The target is a bacterial Cupin 2 conserved barrel domain-containing protein.

Target sequence: MPTKLESPTKVESIGTKPKIIHEYIGLVNSKTNDLSIAQMESPCGWSEPGQRPDFNEYTVVLDGRLKVETEKDTIYVNKGQAIIAYAGEWVRYSTPDENGAKYLAVCVPAFTLETVHRDKEQYT

Starting nanobody sequence: EVQLVESGGGLVQPGRSLTLSCAASGFIFSTSATGWYRQAPGKQRELVAAIILDVIQYADSVKGRFTISRDNAKNSIYLQMNSLRPEDTALYYCAAAYPYGRLAYWGQGTQVTVSS

A model of the two together, with the target as the first chain:
């Protein structure tokens, strides 16, 4: 039998401004480790520090625009577009536009304390 | 400024218990992924126990002996370590990350030594 999940788990994350996260599938809401699926709402002016994640992250922009900085380029991901950030690639996300952005992110493997903690940073 | 401060380590005999504490300032544990890692000399740092919201995970080597808990009012997490063994000897670190964030925070560690 398929498993129906009645509602997501809401989590707030802090960057330069708060963003709202609804985890539909993942360690917390479905108790599964294969992957996470979460919807994000980031306000105007939100950004986070750049890093090289330990997981692959697949993002689909549902509304607004996501700015993605890499070591070589700046990429804008518009509504209806998607981006893949492979483990080990340096990326920095932000939502500079007036209406922010709403986007769906899939992390493979699932987000856990272990998968987000990569260790020995280049700088502290 | 985020600070994670561990305490409660020490030298104990096998079979005894210790409770580790980690208090945070500038960071809220109740809405975070948080937990304990350890590193023995010459070994890689390994996850011991983690808590994110209402989900708890343990390393297989500590299941049934260690218990992680969180006190939201004190913004603290704890590791109750029972039936300690010499192989539990390590530097124990408190660690935390915002959910779906890429930045992690670490404490400086507290030493646990289990020997006769």

Every effect on binding described here, like every structure, is computed rather than measured.

We begin with the nanobody mutant L53I/Y100S, numbering sequentially along each chain, and it is predicted to diminish binding. In the parent, our best design so far, L53 in CDR2 rests against target V28. Y100 in CDR3 fills a pocket lined by target I21, E23, S36, A38, M40, C107 and F111, and hydrogen bonds to E23. The mutant cannot be placed reliably. Serine would probably leave that pocket mostly empty, but we cannot separate the two mutations.

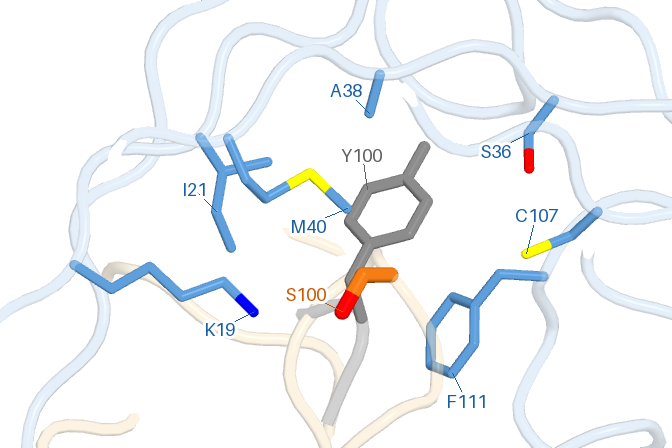
Y100S near target I21, M40 and F111, with the old side chain gray, the new one orange and target residues blue. These views use one predicted model apiece and draw its polar contacts as dashes; a bond that most other predictions lack is treated as absent in the text.

Next comes R102G, which is predicted to be deleterious. This CDR3 arginine forms salt bridges with target E48 and E57, lies against Q51 and Y93, and hydrogen bonds to Q51 through its backbone. The mutant's pose is uncertain, but glycine has no charge to offer those glutamates, which may explain the loss.

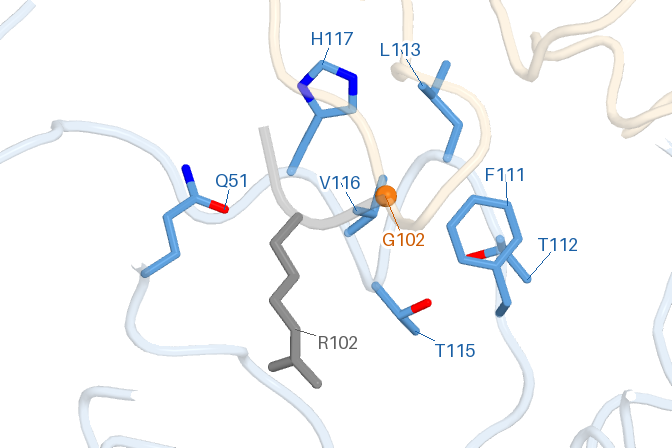
R102G laid onto the parent's pose, near target Q51, L113 and V116.

L103Q, also in CDR3, is predicted to boost binding. Leucine touches target P49 and so does glutamine, while elsewhere binder I28 gains a contact with target I14. A polar side chain may be more comfortable beside this target loop, though the contacts offer no clear explanation. This mutant becomes the parent.

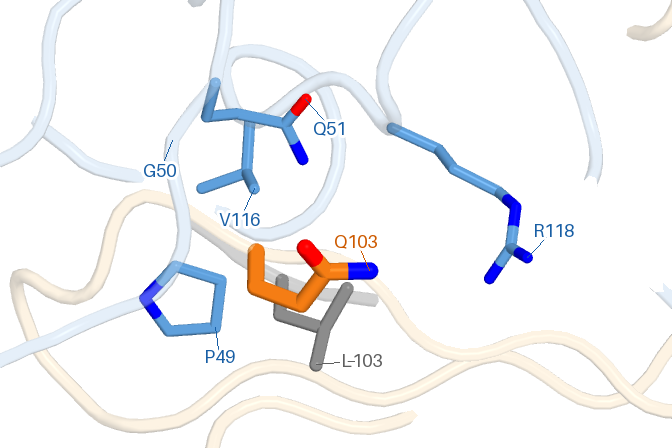
L103Q beside target P49, G50 and Q51.

With Y100N, we get a mutant that is far inferior by the score. The parent's tyrosine now hydrogen bonds to both target E23 and S36, with its ring among the pocket's hydrophobic side chains. Asparagine gives no dependable pose. It can form hydrogen bonds, but is presumably too short and polar to stand in for the ring.

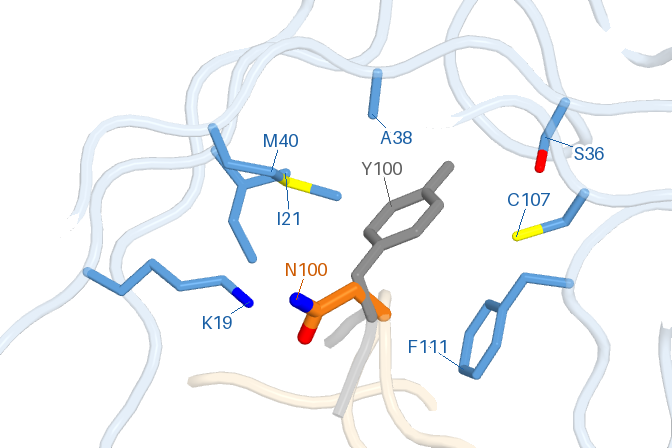
Y100N with target I21, S36, M40 and F111.

Moving to CDR2, A50F is predicted to diminish binding. The alanine's methyl group sits against L113, on a target helix. We have no trustworthy placement for the mutant, but a reasonable inference is that a phenyl ring needs more room than this spot allows.

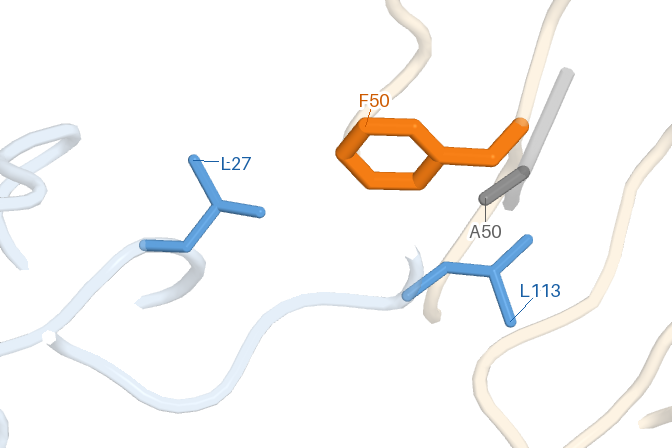
A50F near target L27 and L113.

The double mutant Y100L/R102K is predicted to be strongly deleterious. In the parent, Y100 occupies its pocket, while R102 pairs with target E57 and contacts E48, Q51, P53 and V91. The mutant's position is unresolved. Leucine is still hydrophobic and lysine still positive, so shape and hydrogen bonding probably matter at one or both sites.

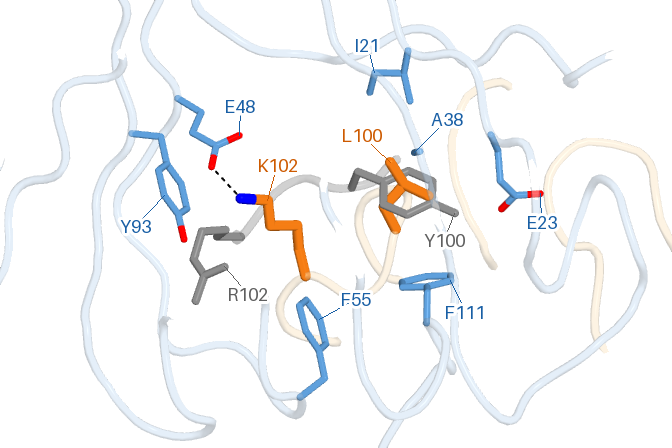
Y100L/R102K among target I21, E23, E48 and Y93.

Now consider P99M, which is predicted to boost binding greatly. Proline at this CDR3 position contacts target V11, and methionine keeps that contact while also reaching F111. Around it, binder A33 picks up target F111, and binder I52 trades target V28 for T112. The longer, flexible side chain seems to cover this hydrophobic patch better, and removing proline may also relax the loop. We carry P99M forward with L103Q.

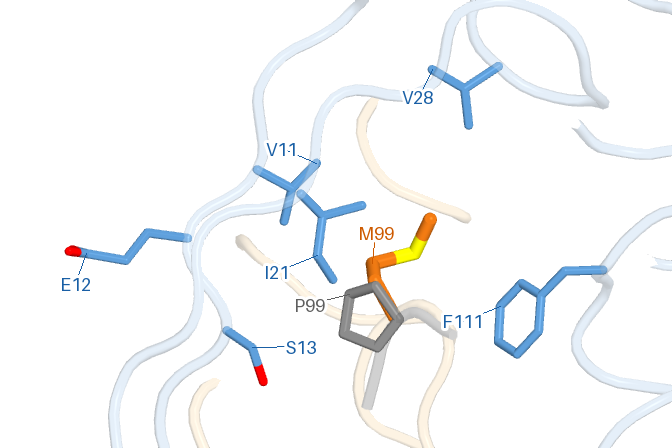
P99M with target V11, I21, V28 and F111.

Against that new parent, R102I is far inferior by the score. Here arginine makes salt bridges to target E48 and E57 and lies along Q51, P53, V91 and Y93. No reliable pose emerges for isoleucine, whose short, branched, uncharged side chain is likely a poor match for the acidic residues.

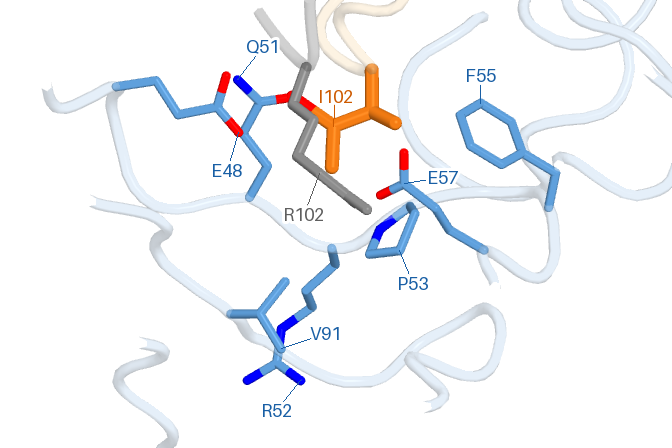
R102I near target E48, Q51, P53 and E57.

At the base of CDR3, A96L is predicted to diminish binding sharply. Alanine only grazes target L113, and leucine only grazes L113 and H117. These contacts do not explain so large an effect, although extra bulk could disturb how the loop sits.

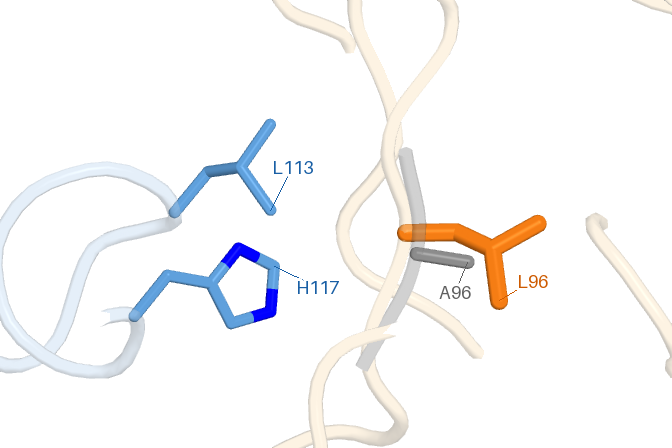
A96L beside target L113 and H117.

R102Q is predicted to be deleterious. Glutamine still touches target E48, but both salt bridges disappear, along with the backbone hydrogen bond to Q51 and the rest of arginine's packing. Polarity alone appears to be no substitute for arginine's reach and charge.

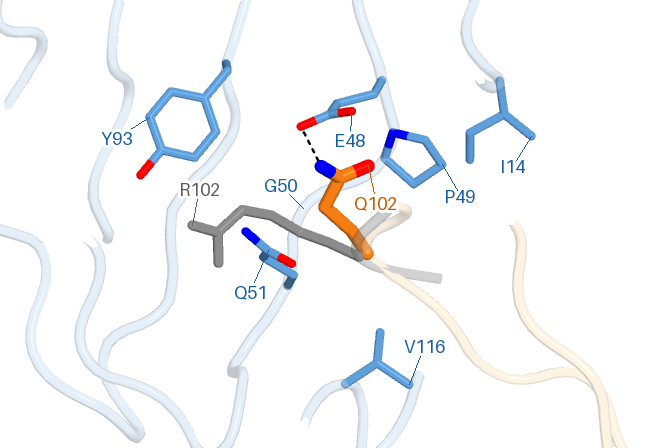
R102Q with target E48, Q51 and Y93.

For L53P/M99T, the prediction is greatly diminished binding. The parent's L53 meets target V28, and its M99 spans V11 and F111. The mutant cannot be positioned with confidence. Threonine may fall short of the hydrophobic patch and proline may distort CDR2, but either could account for the result.

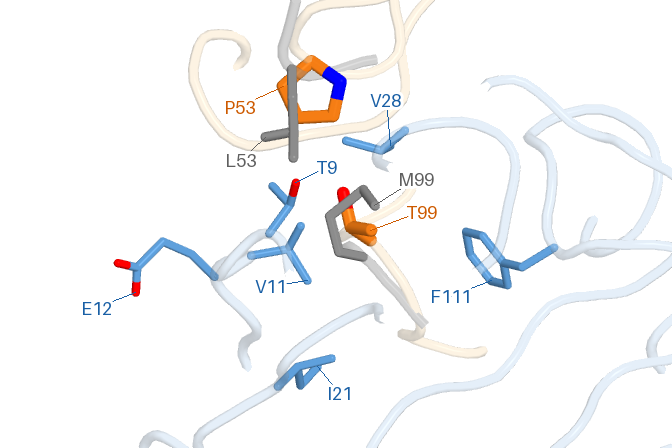
L53P/M99T near target V11, V28 and F111.

L53V/Y100L comes out inferior by the score. Valine preserves the contact with target V28, though binder V55 loses its own. Leucine at 100 still touches target I21, A38, M40 and F111, but gives up C107 and the hydrogen bonds to E23 and S36. That suggests the pocket favors tyrosine's length and hydroxyl, with the caveat that L53V may contribute.

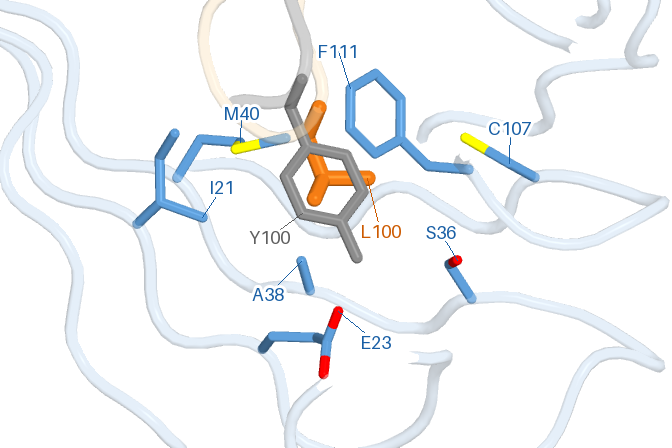
Y100L among target I21, E23, S36, M40 and F111.

Then we have A33V/R102G, predicted to be strongly deleterious. In CDR1, valine touches target F111 and L113 just as alanine does. Glycine at 102 retains only the backbone hydrogen bond to target Q51. Binder M99 also loses target F111, while binder I52 regains V28. Since R102G was unfavorable alone in an earlier parent, it probably bears some of the responsibility.

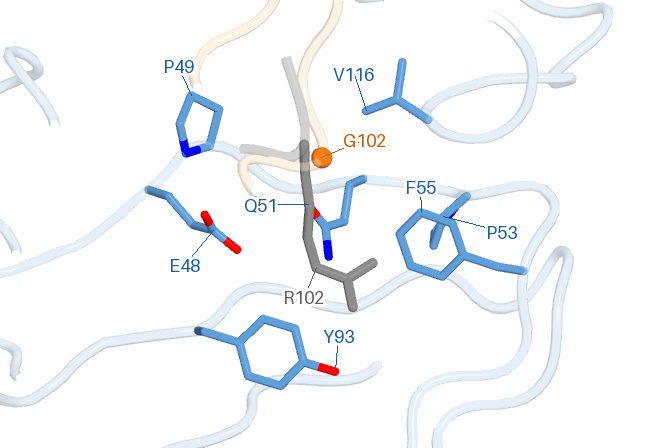
R102G near target E48, Q51, P53 and Y93.

Y100S on its own is predicted to diminish binding severely. Tyrosine supplies packing across the pocket plus hydrogen bonds to target E23 and S36, and the serine mutant has no well-defined pose. This time we can assign the loss to position 100. A hydroxyl so close to the backbone presumably cannot reach the same partners.

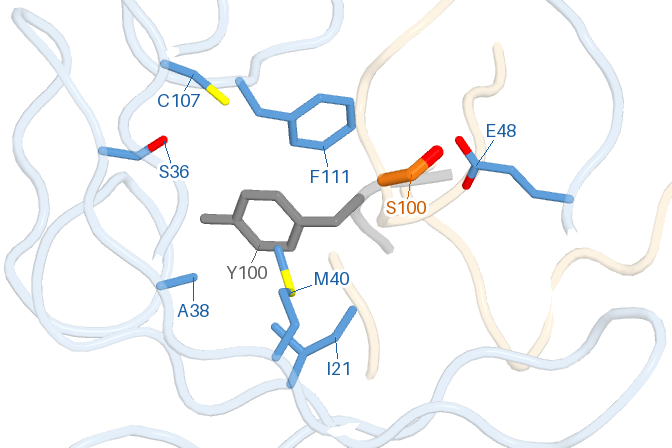
Y100S with target S36, A38, M40 and C107.

Y98R/A104L, a pair in CDR3, is predicted to be beneficial. Arginine keeps tyrosine's hydrogen bond to the backbone of target I14, without the packing against I14 and G15. Leucine, like alanine, contacts target H117. Meanwhile binder L53 gains target V11, and binder R102 loses its backbone hydrogen bond to Q51. Leucine may cover H117 more fully, but the contacts leave the gain unexplained and neither mutation is tested alone. Both join the parent.

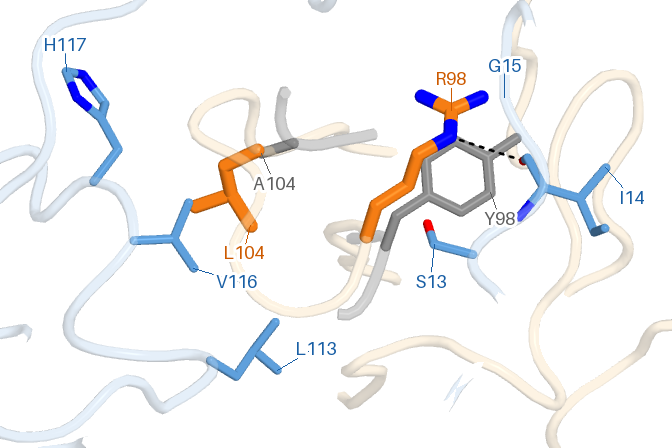
Y98R/A104L near target I14, G15, V116 and H117.

L104I is predicted to be roughly neutral. Isoleucine keeps target H117, adds V116 and makes a backbone hydrogen bond to Q51, while binder R102 loses a hydrogen bond to target Y93. The gains and the loss may cancel, and the parent keeps its leucine.

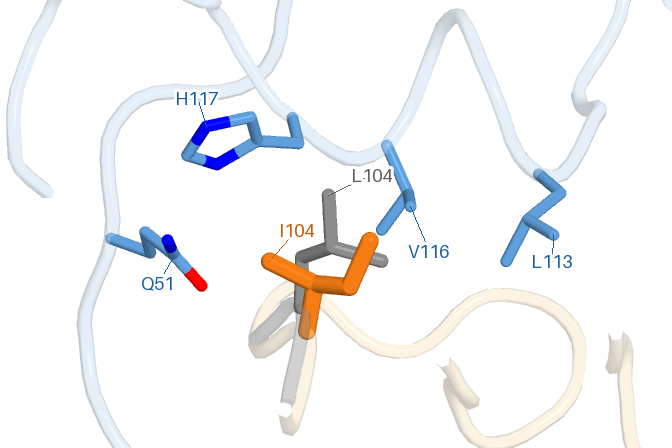
L104I beside target Q51, V116 and H117.

Y100R/R102W is far inferior by the score. The parent has Y100 in its pocket and R102 bonded to target E57 and Y93, whereas the mutant has no credible placement. Plausibly both sites are mismatched, with a charge offered to a mostly hydrophobic pocket and a bulky neutral ring to an acidic patch.

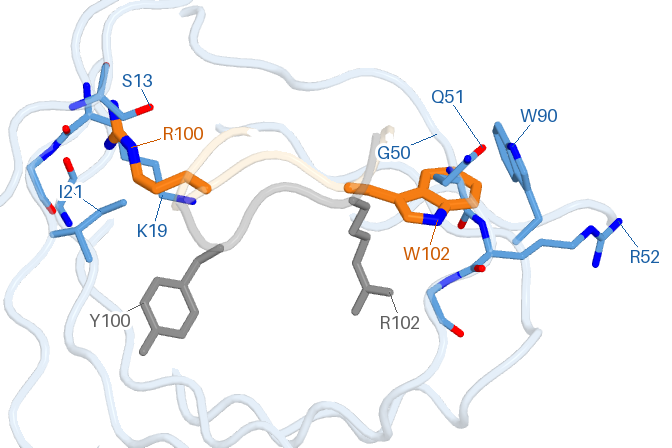
Y100R/R102W laid onto the parent's pose, near target K19, I21, Q51 and P53.

So the best design of the series carries Y98R/P99M/L103Q/A104L. It is far superior to the start by the score, and its interface is predicted with confidence.

Its sequence is: EVQLVESGGGLVQPGRSLTLSCAASGFIFSTSATGWYRQAPGKQRELVAAIILDVIQYADSVKGRFTISRDNAKNSIYLQMNSLRPEDTALYYCAAARMYGRQLYWGQGTQVTVSS

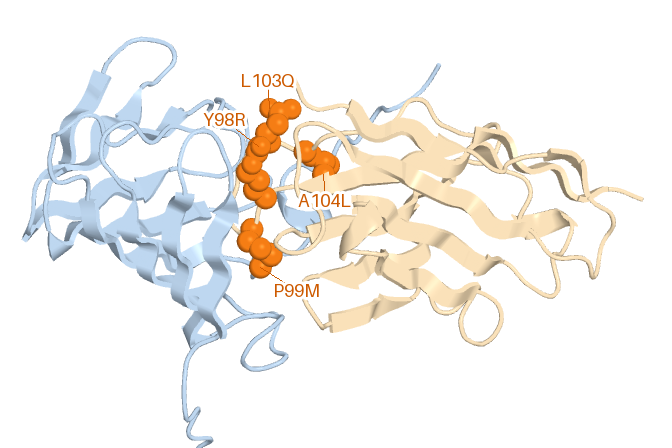
The whole final complex, with the target pale blue, the binder pale orange and side chains that differ from the start as orange spheres.

What, then, does this target want from a binder? The predictions favor two anchors in CDR3. One is tyrosine at 100, with its ring in the hydrophobic pocket and hydrogen bonds to target E23 and S36. The other is arginine at 102, paired with target E57 and lying against P53, V91 and Y93. Around them, the predictions favor methionine at 99, reaching target V11 and F111, and polar glutamine at 103. Arginine at 98 and leucine at 104 are favored as a pair, with isoleucine about as good at 104.

Outside CDR3, the modelled interface rests on the binder's small A33 and A50, together with Y37, against target L113, and on its aliphatic L53 and V55 against target V28. The predictions argue against added bulk at 50 or 96, and above all against replacing Y100 or R102, since every mutant that does so is predicted to bind less well than its parent.